Q: A leucine on a loop of the C-type lectin Cal, from Crotalus atrox, offers a hydrophobic foothold in a largely polar site. The target sequence is: NNCPLDWLPMNGLCYKIFNQLKTWEDAEMFCRKYKPGCHLASFHRYGESLEIAEYISDYHKGQENVWIGLRDKKKDFSWEWTDRSCTDYLTWDKNQPDHYQNKEFCVELVSLTGYRLWNDQVCESKDAFLCQCKF

The starting minibinder is: QSAYEEYSKKVLDRAIEYLAKRQVSGYENADELMEYVLSIARQNRGRVMRVLLEQKDELRERIEELYQ

The predicted pose of the binder on its target:
Amino acid sequence: NNCPLDWLPMNGLCYKIFNQLKTWEDAEMFCRKYKPGCHLASFHRYGESLEIAEYISDYHKGQENVWIGLRDKKKDFSWEWTDRSCTDYLTWDKNQPDHYQNKEFCVELVSLTGYRLWNDQVCESKDAFLCQCKF
Amino acid sequence: QSAYEEYSKKVLDRAIEYLAKRQVSGYENADELMEYVLSIARQNRGRVMRVLLEQKDELRERIEELYQ
């Protein structure tokens, strides 16, 4: 158990929900500045989605969606994680991603889905966010 | 209780905004969309899910408005 209080230990990393509302870019910079090796969270297995969703449901006191580290830099549905890990797992909400109005290139966990499923969203929108860190 | 009423209003407003923008076009009618939302709420826990279940009558009315 190498994680600070209120951080979720998972797969050798630590995860924490932050309730402060930020744009996707500001959230990623917040994570990076928190400690070297931190980013908005990446996901690689269904079990991680389930465990994180339960954690967020317990610790997120608002109703906002939650930024994660996936974005489409090329605007062509080629999704990449900020931590440079492989994009080997995706779990979109039904009918997503849709690049709604050709403006949505960042990815959020959807509160309406219990934070289990993803939606692409305007990166300048303000959401709560999930950091992952190596401690 | 007043804090609960304010919280639940925000939950419903956010849910309807998301559904209107992202899900209405994928469902033929209000009953199908409502079934999707309830199926998720029943399978998950947390404050948002509890509000959706507790306020399902109001939620249904607002979802029906999306199809009028």

How do they meet?

A: Every structure and binding effect here is computed, and none is measured. That leucine, target L112, is surrounded by binder Y18 and L19 from helix 1 and M49 and L52 from helix 3. Binder Y18, Q23 and Y36 hydrogen-bond to target D93, while the early turns of helix 1 lie against target Q63. Each mutant is made from the best design so far, the incumbent.

Q: What does R14->A/R22->D/Q23->G do to helix 1?

A: The modelled interaction gets far weaker, and the starting design stays. No reliable placement emerges. Binder R14 loses its reach to target Q63 and E64, and Q23 its bonding side chain. Aspartate replaces an arginine paired with target D98, E104 and D120, so repulsion is plausible, though the mutations cannot be separated.

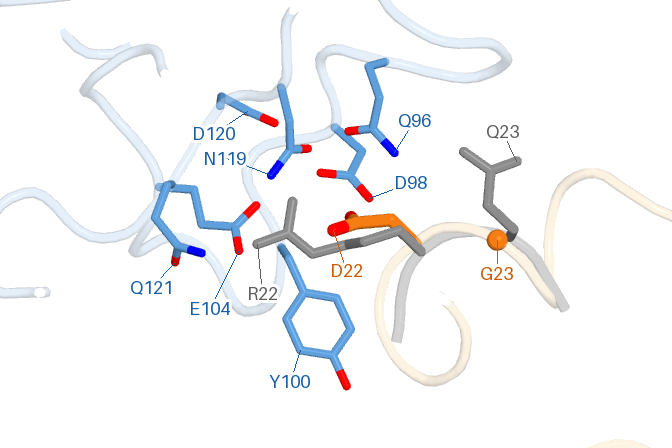
R22->D/Q23->G near target D98, E104 and D120, with old side chains gray, new ones orange and target residues blue. Each close-up shows one of several predicted models, with close polar atoms joined by dashes; the text goes by what most predictions agree on, which may be fewer bonds.

Q: And L19->F, on the same helix?

A: A slight predicted gain makes it the incumbent. Phenylalanine only grazes target L112, where leucine rests against it, but binder A15 now meets L112 and binder E32 forms a salt bridge with target K94. Binder R22 sheds hydrogen bonds. The benefit may come from a small repositioning.

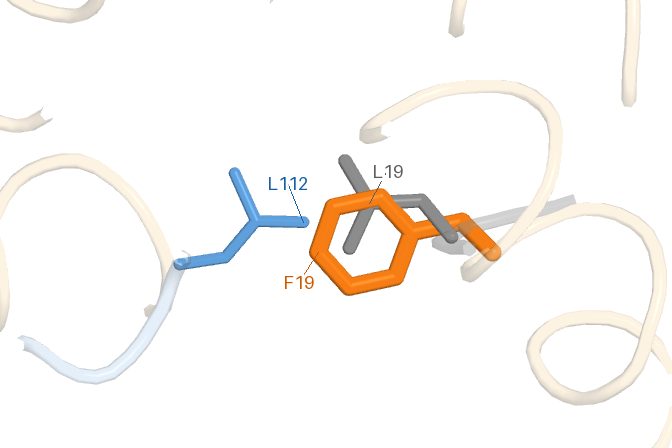
L19->F beside target L112.

Q: What about A15->M/N44->Q?

A: Predicted binding is about the same, so neither is kept. Methionine contacts target L112 as alanine does. In the binder's loop, glutamine trades asparagine's hydrogen bond to target R116 for one to the backbone of target T113, while lying against R116.

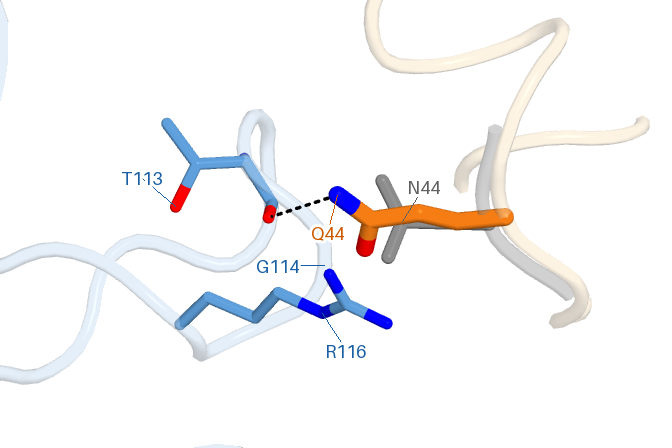
N44->Q near target T113, G114 and R116.

Q: How does G26->Y/N44->Q fare?

A: It brings a large predicted loss and is dropped. Binder G26, on helix 1, bonds through its backbone to target N95 in the incumbent, whereas the mutant has no dependable binding geometry. Since N44->Q is tolerated in the previous mutant, the bulky tyrosine is the likelier cause.

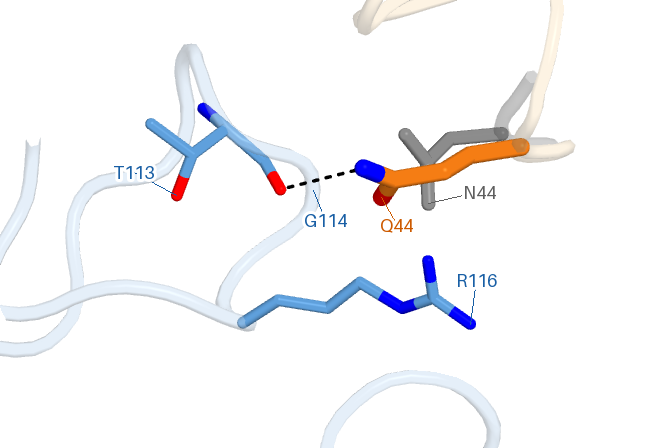
N44->Q with target T113, G114 and R116.

Q: What happens with R14->M alone?

A: The modelled interaction holds steady, and so does the incumbent. Methionine keeps contact with target Q63 and exchanges target E64 for L112. This suggests the positive charge at binder position 14 is dispensable.

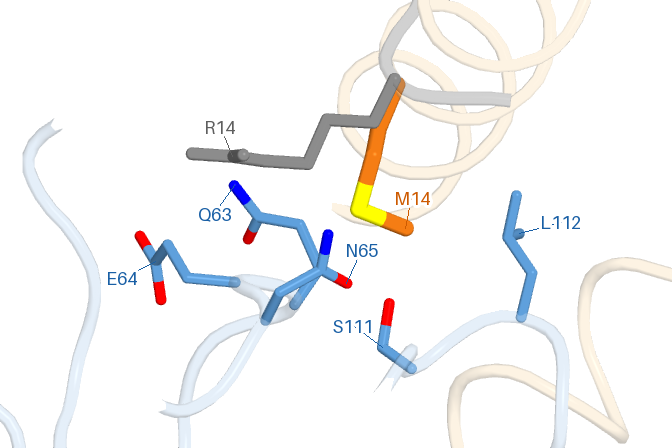
R14->M near target Q63, E64 and L112.

Q: And R14->Y/E32->Q/V48->L, with a mutation in each helix?

A: There is no appreciable predicted change, and none carries forward. Tyrosine adds hydrogen bonds to target N65, glutamine gives up the salt bridge to target K94, and leucine touches target Q63 and S111 just as valine does. Binder Y7 also leaves target G62 and Q63, so gains and losses may cancel.

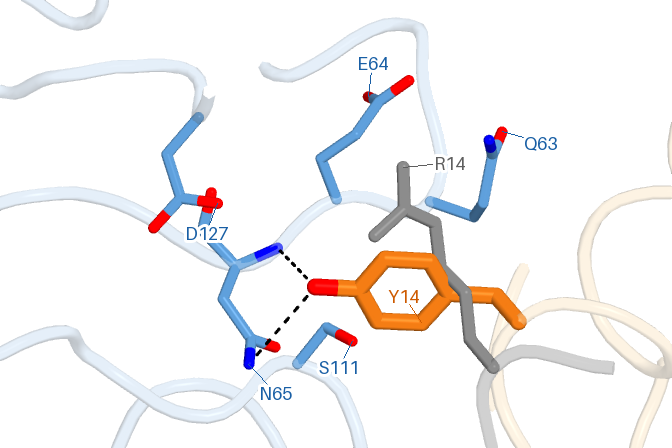
R14->Y near target Q63, E64 and N65.

Q: What does Y18->V do?

A: The modelled interaction becomes much weaker, so tyrosine stays. Its hydroxyl bonds to target D93 while its ring lies against target V110, L112 and N119. The mutant cannot be placed with confidence, probably because valine is too short to bridge those polar and hydrophobic surfaces and has no hydroxyl.

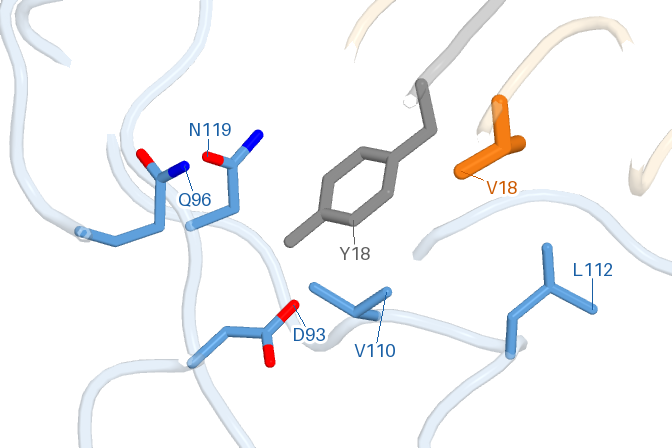
Y18->V among target D93, V110, L112 and N119.

Q: How about A15->E/R22->L/G26->Q?

A: The predicted loss is large, and the incumbent stands. The original residues touch target L112, Q96 and N95 respectively, but the new arrangement is too uncertain to interpret. A charge beside L112 could be costly, as could a side chain replacing glycine, though neither is isolated.

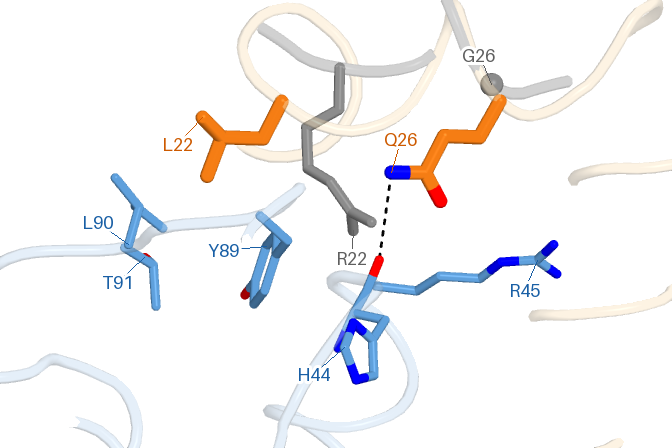
R22->L/G26->Q, with the old binder laid onto the new pose, near target H44, R45, Y89, L90 and T91.

Q: And R22->N by itself?

A: The modelled interaction gets weaker, and the mutant is set aside. In this incumbent arginine only brushes target Q96, whereas asparagine hydrogen-bonds to it. Binder R45 gains a salt bridge to target E54, and binder E32 loses its bridge to target K94. These contacts do not clearly explain the loss.

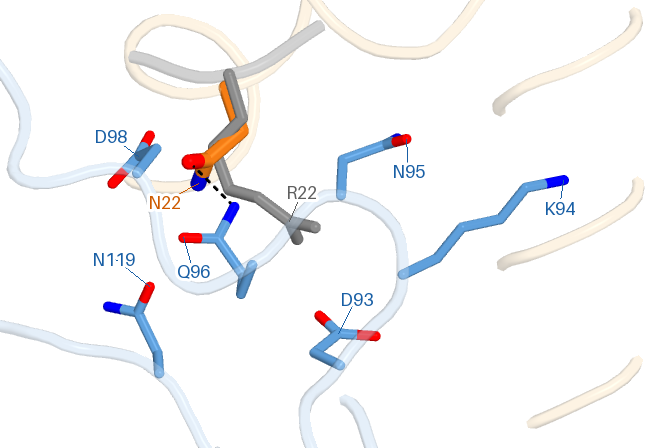
R22->N near target K94, Q96 and D98.

Q: What comes of Y7->F/F19->L/Y27->F?

A: A predicted gain, and this becomes the incumbent. Binder F7 stays against target G62 and Q63 without tyrosine's hydrogen bond, and F27, in a loop, stays against target K94. Restored L19 settles onto target L112, and binder R22 and Q23 recover hydrogen bonds. The rings seem sufficient without hydroxyls, but no single mutation can take the credit.

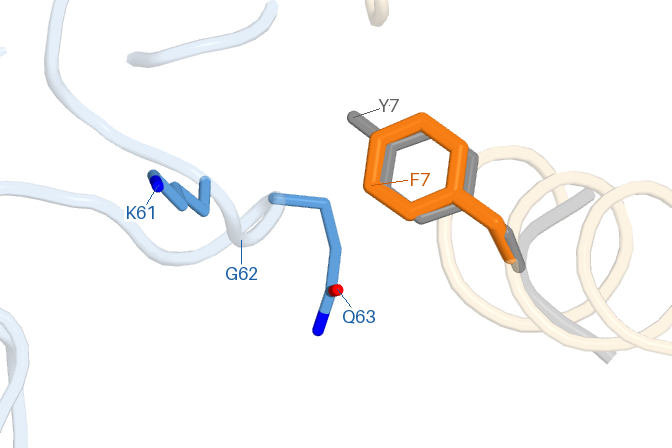
Y7->F beside target K61, G62 and Q63.

Q: What about F7->Y/K10->R/R22->N?

A: Modelled strength is essentially unchanged, leaving the incumbent in place. Binder positions 7 and 10 still meet target Q63. Asparagine retains the backbone bond to target Q96 but loses arginine's salt bridges to target D98 and E104. Binder K21 pairs with E104 instead, perhaps compensating.

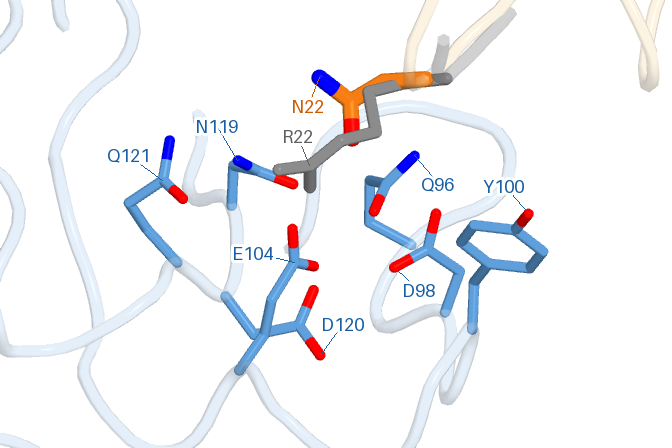
R22->N near target Q96, D98 and E104.

Q: How does Q23->H turn out?

A: It gives a predicted loss, so glutamine stays. Histidine keeps the hydrogen bonds to target D93, N95 and the K94 backbone. However, binder A15 leaves target L112, and binder R22 loses its backbone bond to target Q96. The rigid ring may satisfy the same partners only by shifting helix 1.

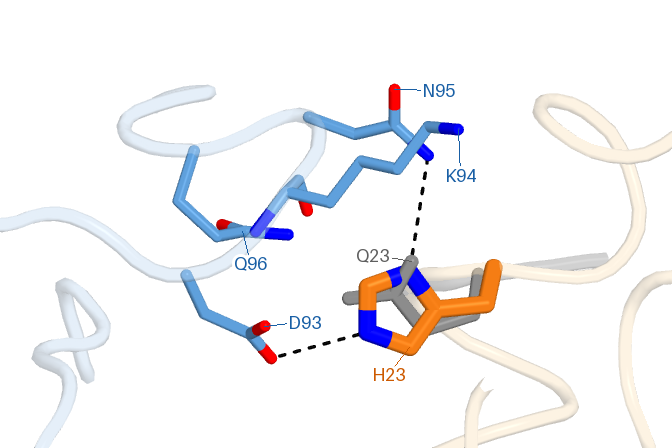
Q23->H beside target D93, K94 and N95.

Q: And R22->N/G26->K?

A: The modelled interaction weakens, and neither is kept. Lysine lies against target N95 and takes over the salt bridge to target D98 that position 22 gives up. Meanwhile binder A15 parts from target L112, and binder R47 from the target K61 backbone. The new charge pair apparently does not cover the losses.

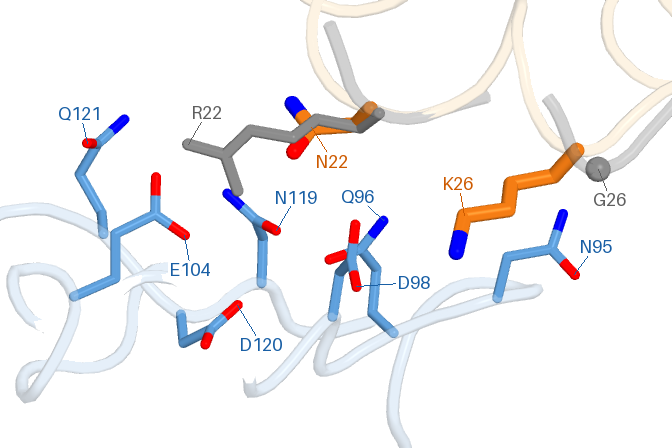
R22->N/G26->K near target N95, Q96 and D98.

Q: What does G46->H/R47->A/V48->T do, where the loop enters helix 3?

A: A large predicted loss rules it out. Histidine adds contacts with target I56, S57, H60 and Y115, where glycine scarcely reaches S57. Alanine loses the bond to the target K61 backbone, and threonine still meets target Q63. Binder F7, V11 and A15 lose contacts too, suggesting the combination displaces helix 1.

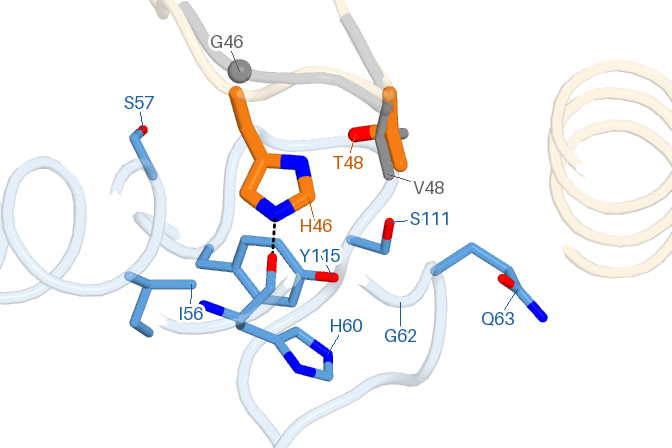
G46->H/V48->T near target S57, H60, Q63 and Y115.

Q: And R14->A/R22->N?

A: The modelled interaction gets stronger, making this the incumbent. Alanine only skims target Q63, where arginine lies against it. Asparagine keeps the backbone bond to target Q96 and rests against that residue, giving up arginine's salt bridges and other hydrogen bonds. The contacts do not explain the gain, and R22->N brings none in its other settings.

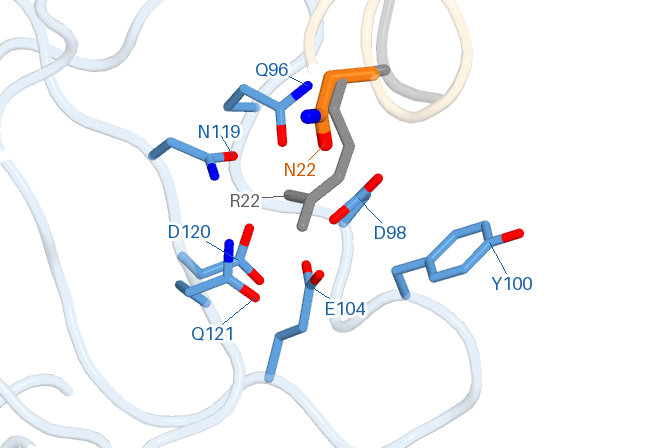
R22->N with target Q96, D98, Y100 and E104.

Q: Which design is best overall?

A: That incumbent, which carries Y7->F/R14->A/R22->N/Y27->F relative to the start. Its overall predicted gain is large, and its interface is modelled with confidence. Its sequence is: QSAYEEFSKKVLDAAIEYLAKNQVSGFENADELMEYVLSIARQNRGRVMRVLLEQKDELRERIEELYQ

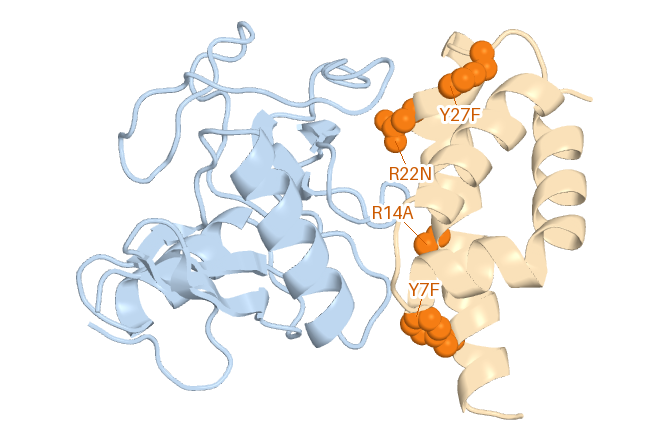
The final complex, with the target pale blue, the binder pale orange and side chains that differ from the start as orange spheres.

Q: What does this target want from a binder?

A: The predictions favor a hydrophobic collar around target L112, made of binder A15, Y18, L19, M49 and L52, next to hydrogen bonds from binder Y18, Q23 and Y36 to target D93. Single mutations support tyrosine at 18 and glutamine at 23, while the roles of Y36, M49 and L52 rest on contacts alone.

At the edges, they favor binder phenylalanines at 7 and 27, against target Q63 and K94 respectively. Binder N44 and R47 supply hydrogen bonds to target R116 and the K61 backbone, and binder R45 offers a positive charge to target E54 and D58. Alanine at binder 14 and asparagine at 22 are favored as a pair.

The predictions argue against valine at binder 18 and histidine at 23. Less certainly, because the mutations come in groups, they disfavor replacing binder G26, putting aspartate or leucine at 22, placing an acid beside target L112, and rebuilding binder positions 46 to 48 together.